Student: How can a nanobody grip a patch of helices and loops where greasy side chains lie among acids, bases and amides? Covering a polar group costs it its water, so it needs something in return.

Tutor: That is the problem posed by this target, a calponin-homology (CH) domain-containing protein from Euteleostomi. All the structures and outcomes we discuss are computed, and none is measured.

Student: The target sequence is: MLLDWCRAKTRGYEHVDIQNFSSSWSDGMAFCALVHHFFPEAFDYSQLSPQDRRRNFEVAFSAAETHAECPQLLDVEDMVRMKEPDWKCVYTYIQEFYRCLVQKGLVKTKKS

The starting nanobody is: EVQLVESGGGLVQAGGSLRLSCVASGITVSDSPLAWYRQPPGNERDWVATIMYGRLYYADSVKGRFTVSRDNAKNTLYLQMNSLEPEDTATYYCWDYDNQIWGQGTLVTVSS

This is the structural model for those sequences.
Amino acid sequence: MLLDWCRAKTRGYEHVDIQNFSSSWSDGMAFCALVHHFFPEAFDYSQLSPQDRRRNFEVAFSAAETHAECPQLLDVEDMVRMKEPDWKCVYTYIQEFYRCLVQKGLVKTKKS
Amino acid sequence: EVQLVESGGGLVQAGGSLRLSCVASGITVSDSPLAWYRQPPGNERDWVATIMYGRLYYADSVKGRFTVSRDNAKNTLYLQMNSLEPEDTATYYCWDYDNQIWGQGTLVTVSS
Repeated sequence: MLLDWCRAKTRGYEHVDIQNFSSSWSDGMAFCALVHHFFPEAFDYSQLSPQDRRRNFEVAFSAAETHAECPQLLDVEDMVRMKEPDWKCVYTYIQEFYRCLVQKGLVKTKKS
Repeated sequence: EVQLVESGGGLVQAGGSLRLSCVASGITVSDSPLAWYRQPPGNERDWVATIMYGRLYYADSVKGRFTVSRDNAKNTLYLQMNSLEPEDTATYYCWDYDNQIWGQGTLVTVSS
């Protein structure tokens, strides 16, 4: 399940406790943690703050696009404006991120 | 069974236009997050455009020249390609995010 995968990959990351595809992603830290897990040299996670939402979205989406070639399917201005992101949009983005990682050989798919 | 069938590819002169079609079965195009990708000869698949939940996203290289639309009655996704350049030469694929399925592709060749 994609949610369990997100939880597993972000275990141990400060400020992150992924419970859903909506409110858990509202401050951008979950995106940063997930991307940082796979690309720890892309940015310094310890320098991020949950209060700096715009920067968090920018850092995560830029790093995912640069290192995973994952298109930015979430608009930073929309994410900042909304208190709680649309779960369908977040889910689709994370699925695309997962697909990009598989294509790059950074995540192994199960057989069948 | 979900199927995506692309068509409309062909040979076109630089500056010309083509419209590609992606006919879907097993899903409802209006309800589904879908994308166009392209694979230039000898290269990986590159993202072109995405339509999801009322939002449209385009790669910078095609922005302003390509337009995604759909015909719900025909359950078909379209890619209108204008001002084509030789760099647009590729096999174009339709992608279904929900089911993680590609179509077979349709070849577009842009001659100078």

Numbering runs sequentially along each chain, with no antibody scheme. Each variant is built on the incumbent, the best design so far, and compared with it. What about aspartate in place of the binder's Gly54, in CDR2?

Tutor: That is a predicted gain, so it is carried forward. Neither residue holds a steady contact with the target. The neighbouring binder Tyr53 gains a hydrogen bond to the target's Asp86, so the effect may be indirect, through the loop's shape.

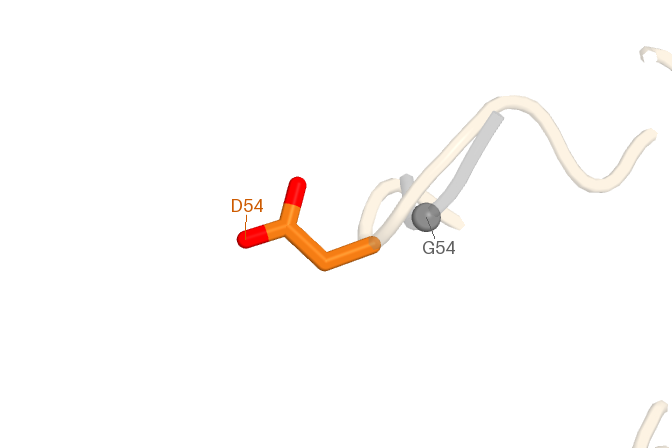
Aspartate in place of Gly54, with no target residue near enough to draw; close-ups show old side chains in gray, new ones in orange and target residues in blue. In every panel, a dashed line is a polar contact in that particular model; the text goes by what most predictions agree on, which may be fewer bonds.

Student: And lysine in place of Arg55 in CDR2, with methionine in place of Asp98 in CDR3?

Tutor: Predicted affinity is higher, and both mutations join the incumbent. Arg55 pairs with the target's Asp78 but lies near its positive Arg81; lysine avoids that neighbour and bridges to Asp75 as well. Methionine gives up a salt bridge to the target's Lys88 and lies against Trp87, Lys88 and Tyr91, whose rings suit a flexible, nonpolar chain. Either mutation could be responsible.

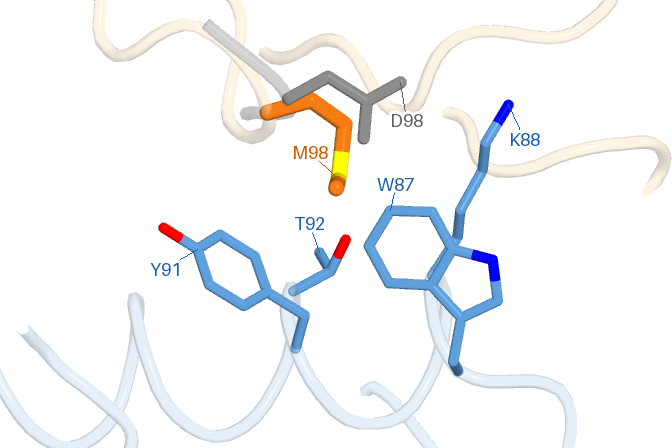
Methionine in place of Asp98, with the target's Trp87, Lys88, Tyr91 and Thr92.

Student: What does leucine in place of Met52, in CDR2, do?

Tutor: It scores level with the incumbent, so methionine stays. Leucine loses touch with the target's Leu73 but still covers Cys89 and Thr92. Either nonpolar chain seems adequate there.

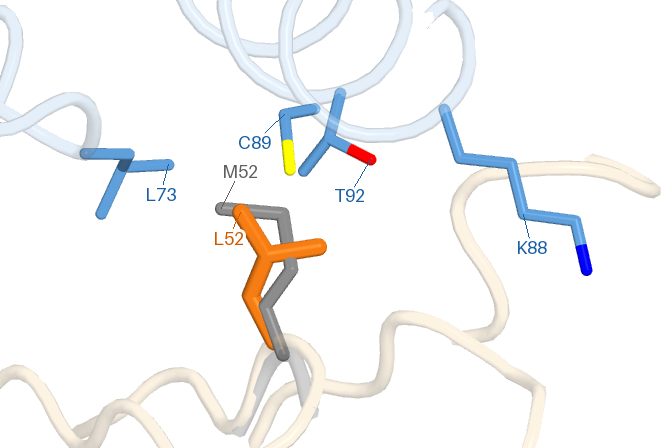
Leucine in place of Met52, with the target's Leu73, Lys88, Cys89 and Thr92.

Student: Suppose we put lysine in place of Tyr57 in CDR2 and proline in place of Gln100 in CDR3.

Tutor: This variant is expected to be a stronger binder and becomes the incumbent. Tyr57 rests against the target's Gln72 and Leu73 and hydrogen-bonds to the Leu73 backbone. Lysine keeps only the Leu73 packing, but adds a salt bridge to Asp75. Proline stays against the target's Gln95 while losing glutamine's hydrogen bond to Tyr91. Charge pairing or a stiffer CDR3 might explain the gain, and we cannot separate them.

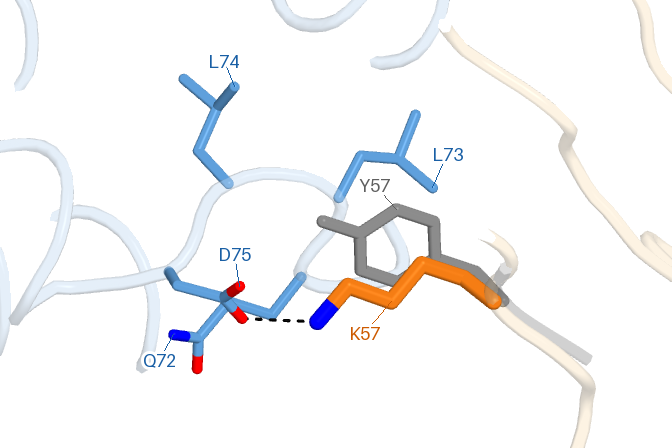
Lysine in place of Tyr57, with the target's Gln72, Leu73, Leu74 and Asp75.

Student: How about glutamate in place of Tyr53 in CDR2, and leucine in place of Tyr97 in CDR3?

Tutor: A large predicted loss. Tyr53 hydrogen-bonds to the target's Asp86 and lies against Lys88 and Cys89; glutamate replaces all that with a negative charge beside Asp86. Tyr97 spans the target's Leu73, Thr92, Gln95 and Glu96, with a backbone hydrogen bond to Gln95, whereas leucine merely touches Thr92 and Gln95. Both repulsion and lost coverage could contribute.

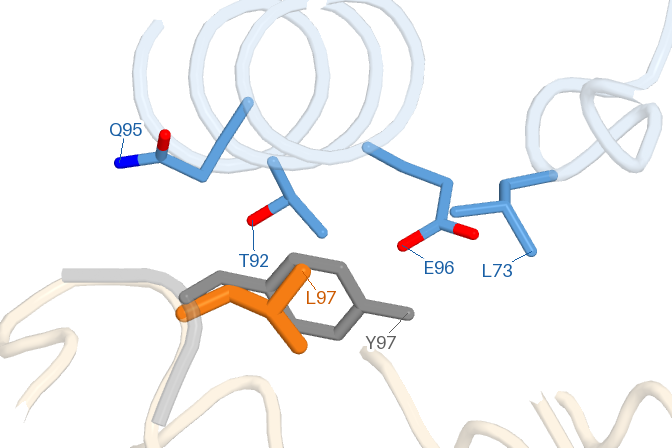
Leucine in place of Tyr97, with the target's Leu73, Thr92, Gln95 and Glu96.

Student: And glutamate in place of Met52, with glutamine in place of Trp95 in CDR3?

Tutor: It scores far below the incumbent, and no reliable bound arrangement emerges, so there are no new contacts to read. In the incumbent, Met52 covers the target's Cys89 and Thr92, and Trp95 leans on its Gln95 and Arg99. Burying a charge or removing a broad ring could each be costly, but that is inference.

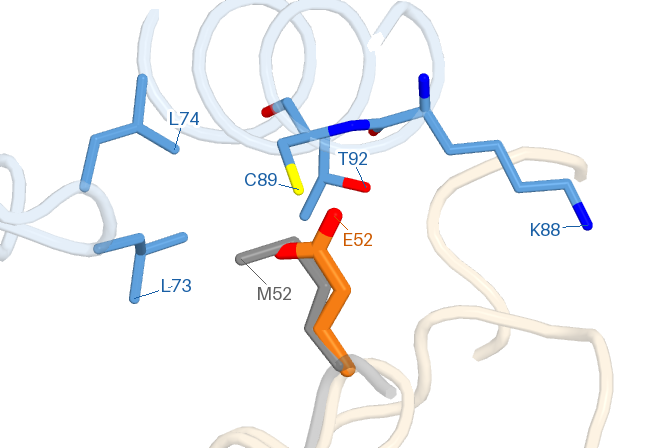
Glutamate in place of Met52, laid onto the earlier design's pose, with the target's Leu73, Leu74, Lys88, Cys89 and Thr92.

Student: What of alanine in place of Pro33 in CDR1, with histidine in place of Tyr97?

Tutor: Predicted affinity is much lower. Alanine touches the target's Thr92 just as proline does. Histidine keeps Thr92 and Glu96, but loses Leu73 and Gln95, including the backbone bond. The smaller, more polar ring is a suspect, though losing proline's rigidity may also matter.

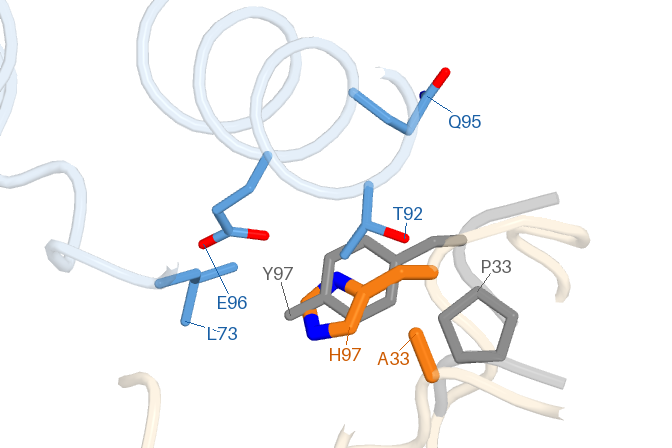
Histidine in place of Tyr97 and alanine in place of Pro33, with the target's Leu73, Thr92, Gln95 and Glu96.

Student: Take phenylalanine in place of Tyr53 and aspartate in place of Tyr97.

Tutor: The pair is expected to hurt badly. Phenylalanine keeps tyrosine's packing but has no hydroxyl to offer the target's Asp86. Aspartate still meets the target's Thr92 and Gln95, but misses Leu73 and brings its charge close to Glu96, which probably repels it.

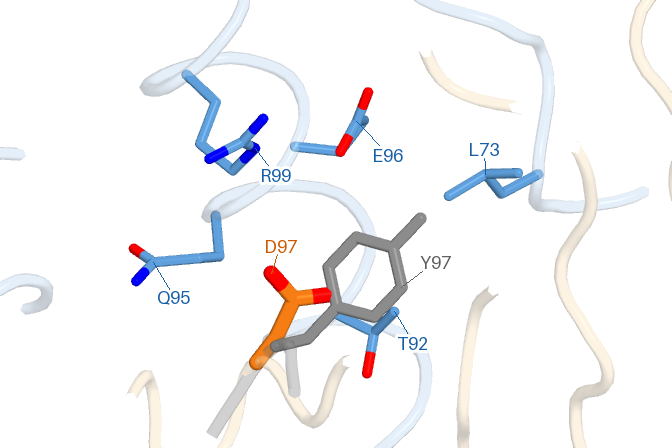
Aspartate in place of Tyr97, with the target's Leu73, Thr92, Gln95, Glu96 and Arg99.

Student: What if it is phenylalanine in place of both Tyr53 and Tyr97?

Tutor: That scores below the incumbent, though less severely. Phe97 preserves the packing against the target's Leu73, Thr92, Gln95 and Glu96, but the backbone bond to Gln95 goes, as does the bond from binder position 53 to Asp86. Since this variant and the previous one differ only at 97, the predictions prefer the ring to aspartate there. Which missing hydroxyl accounts for the remaining loss is unclear.

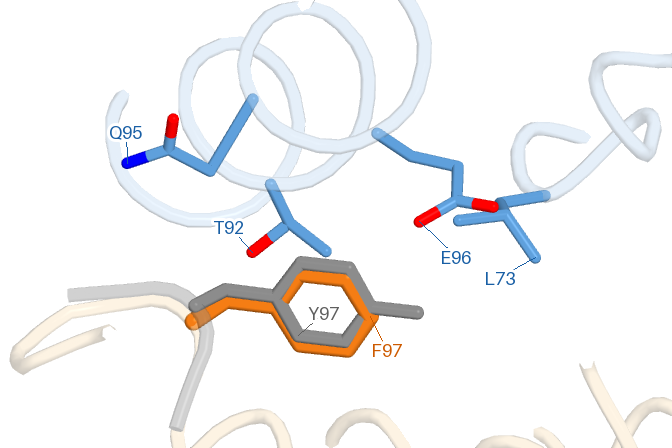
Phenylalanine in place of Tyr97, with the target's Leu73, Thr92, Gln95 and Glu96.

Student: And leucine in place of Met52, with glycine in place of Tyr53?

Tutor: Predicted affinity is essentially unchanged, and the incumbent stands. Leucine again covers the target's Cys89 and Thr92, while glycine gives up all of tyrosine's contacts, including the bond to Asp86. So Tyr53 appears dispensable here, which shifts suspicion in the phenylalanine pair toward position 97.

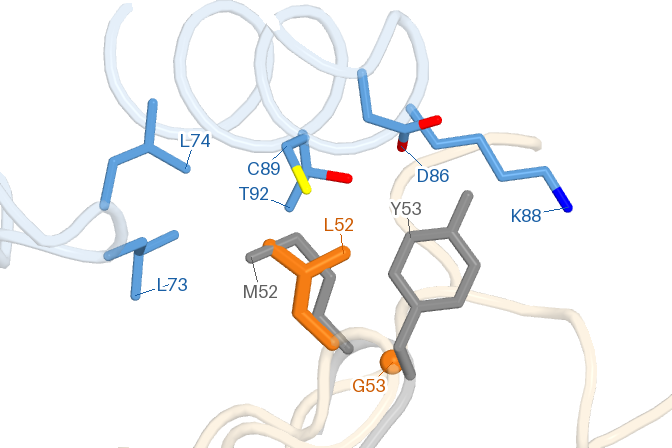
Leucine in place of Met52 and glycine in place of Tyr53, with the target's Leu73, Leu74, Asp86, Lys88, Cys89 and Thr92.

Student: How does serine in place of Thr50 in CDR2 fare, with glycine in place of Tyr97?

Tutor: The variant is expected to be a much weaker binder. Serine lacks threonine's methyl group and only grazes the target's Leu73, while glycine just brushes Tyr91, Thr92 and Gln95. The binder's Tyr37 also loses its hydrogen bond to the target's Arg99. Together the mutations probably leave the interface poorly filled.

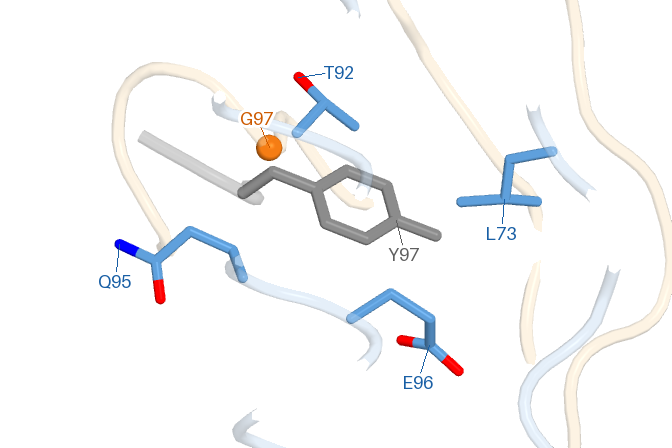
Glycine in place of Tyr97, with the target's Leu73, Thr92, Gln95 and Glu96.

Student: What about serine in place of Lys55, by itself?

Tutor: It scores about the same, so lysine stays. The salt bridges to the target's Asp75 and Asp78 vanish, and serine makes only glancing contact with Leu73. Perhaps those bridges barely repay the water they displace, or the binder's Lys57 is partner enough for this acidic patch.

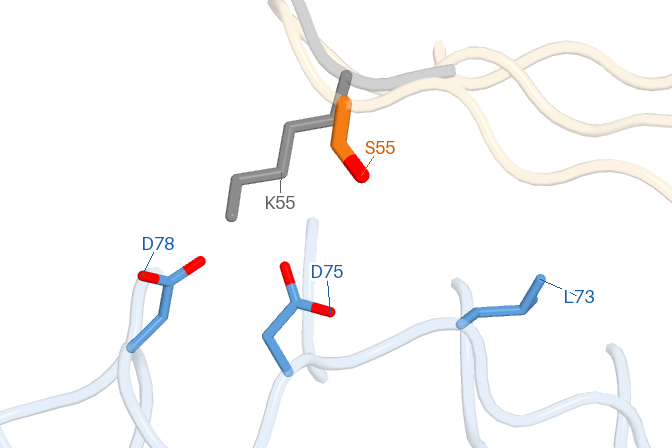
Serine in place of Lys55, with the target's Leu73, Asp75 and Asp78.

Student: Consider phenylalanine in place of Pro33 and asparagine in place of Tyr97.

Tutor: That is a predicted loss. Phenylalanine extends proline's contact with the target's Thr92 to Lys88 and Cys89, while asparagine retains only Thr92. The drop is milder than with most replacements of Tyr97. The new ring might partly compensate, but no variant isolates it.

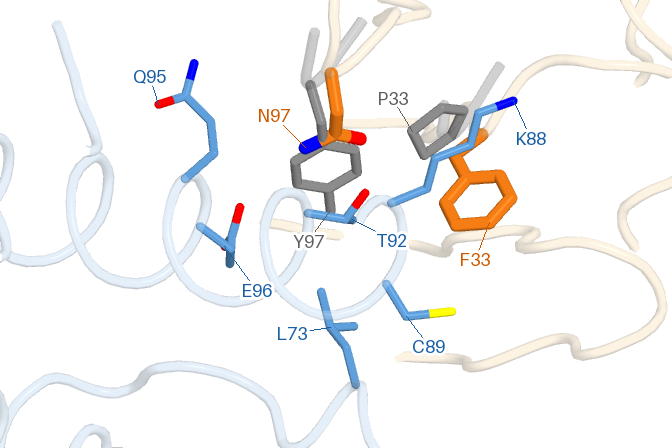
Asparagine in place of Tyr97 and phenylalanine in place of Pro33, with the target's Leu73, Lys88, Cys89, Thr92, Gln95 and Glu96.

Student: And tyrosine in place of Pro33, with tryptophan in place of Tyr53?

Tutor: Those are expected to hurt. Tyr33 spreads over the target's Lys88, Cys89 and Thr92. Tryptophan stays against Asp86 and Cys89, but loses Lys88 and the hydrogen bond. The binder's Met52 also leaves the target's Cys89, so the larger rings may be crowding the same spot.

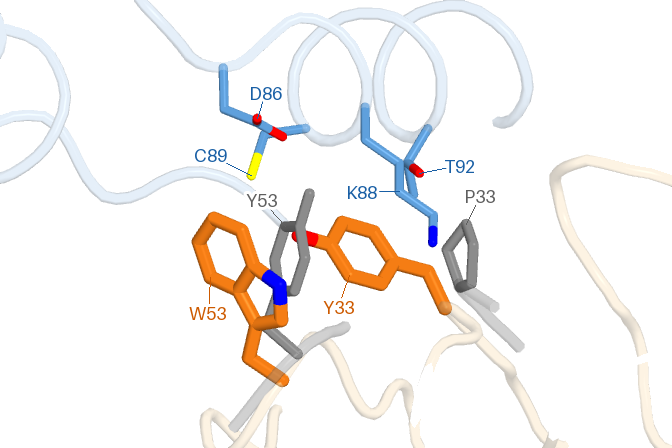
Tryptophan in place of Tyr53 and tyrosine in place of Pro33, with the target's Asp86, Lys88, Cys89 and Thr92.

Student: What happens with valine in place of Thr50 and arginine in place of Tyr97?

Tutor: Predicted affinity falls sharply, and the binder cannot be placed on the target with confidence. Both original residues touch the target's Leu73. Arginine might seem a partner for its Glu96, but could be a poor substitute for a flat ring beside leucine. Without dependable contacts, the cause remains open.

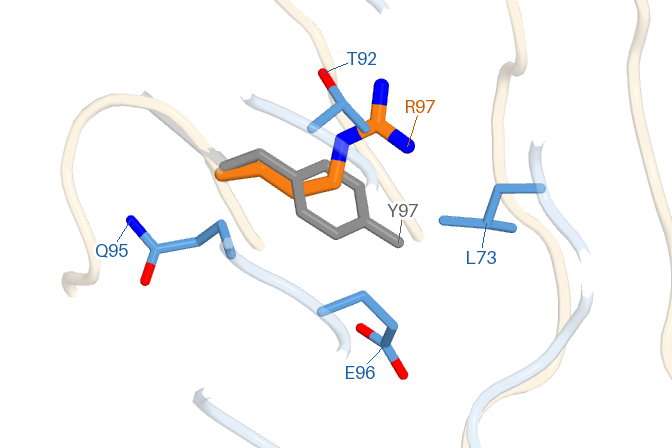
Arginine in place of Tyr97, laid onto the earlier design's pose, with the target's Leu73, Thr92, Gln95 and Glu96.

Student: How about leucine in place of Tyr97, with isoleucine in place of Pro100?

Tutor: This scores far below the incumbent. Isoleucine keeps proline's contact with the target's Gln95, but leucine reaches only Thr92. Leu97 accompanies a large predicted loss with either partner mutation, suggesting that being nonpolar is not enough there.

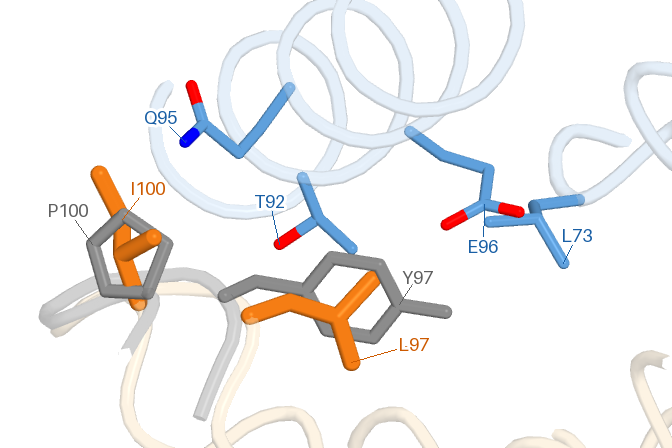
Leucine in place of Tyr97 and isoleucine in place of Pro100, with the target's Leu73, Thr92, Gln95 and Glu96.

Student: And glutamate in place of Asp31, in CDR1?

Tutor: The prediction is a tie, leaving the incumbent in place. Both residues hydrogen-bond to the target's Lys88 through backbone, which plausibly makes side-chain length unimportant.

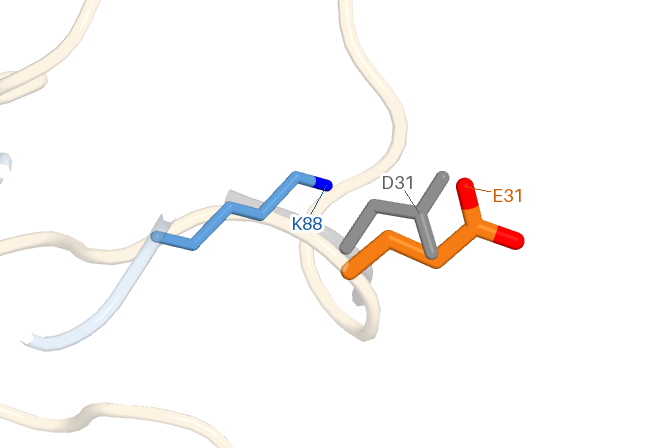
Glutamate in place of Asp31, with the target's Lys88.

Student: Which design comes out best overall?

Tutor: The one carrying Asp54, Lys55, Lys57, Met98 and Pro100. It scores far above the start, and its interface is predicted with confidence.

Its sequence is: EVQLVESGGGLVQAGGSLRLSCVASGITVSDSPLAWYRQPPGNERDWVATIMYDKLKYADSVKGRFTVSRDNAKNTLYLQMNSLEPEDTATYYCWDYMNPIWGQGTLVTVSS

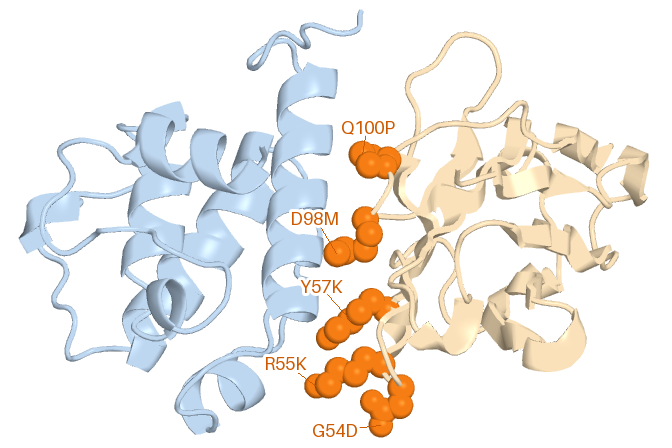
The whole final complex, with the target in pale blue, the binder in pale orange and side chains that differ from the start as orange spheres.

Student: So what does this target want from a binder?

Tutor: The predictions favor tyrosine at binder position 97, spanning the target's Leu73, Thr92, Gln95 and Glu96. Every variant replacing it scores lower, although each carries another mutation too. Around it, they favor methionine or leucine at 52 over the target's Cys89 and Thr92, with Pro33, Thr50 and Trp95 retained. In the framework, Trp47 covers the target's Pro71 and Leu73, and Tyr37 hydrogen-bonds to Glu96 and Arg99, though neither is tested.

The predicted gains come with aspartate at 54 and, as parts of pairs, nonpolar Met98 against the target's Trp87 and Tyr91, Pro100 against its Gln95, and lysines facing its Asp75 and Asp78. Binder positions 31, 53 and 55 tolerate some change. The predictions argue against acids beside the target's Asp86 or Glu96, polar replacements at binder positions 52 and 95 together, and enlarging 33 and 53 at once.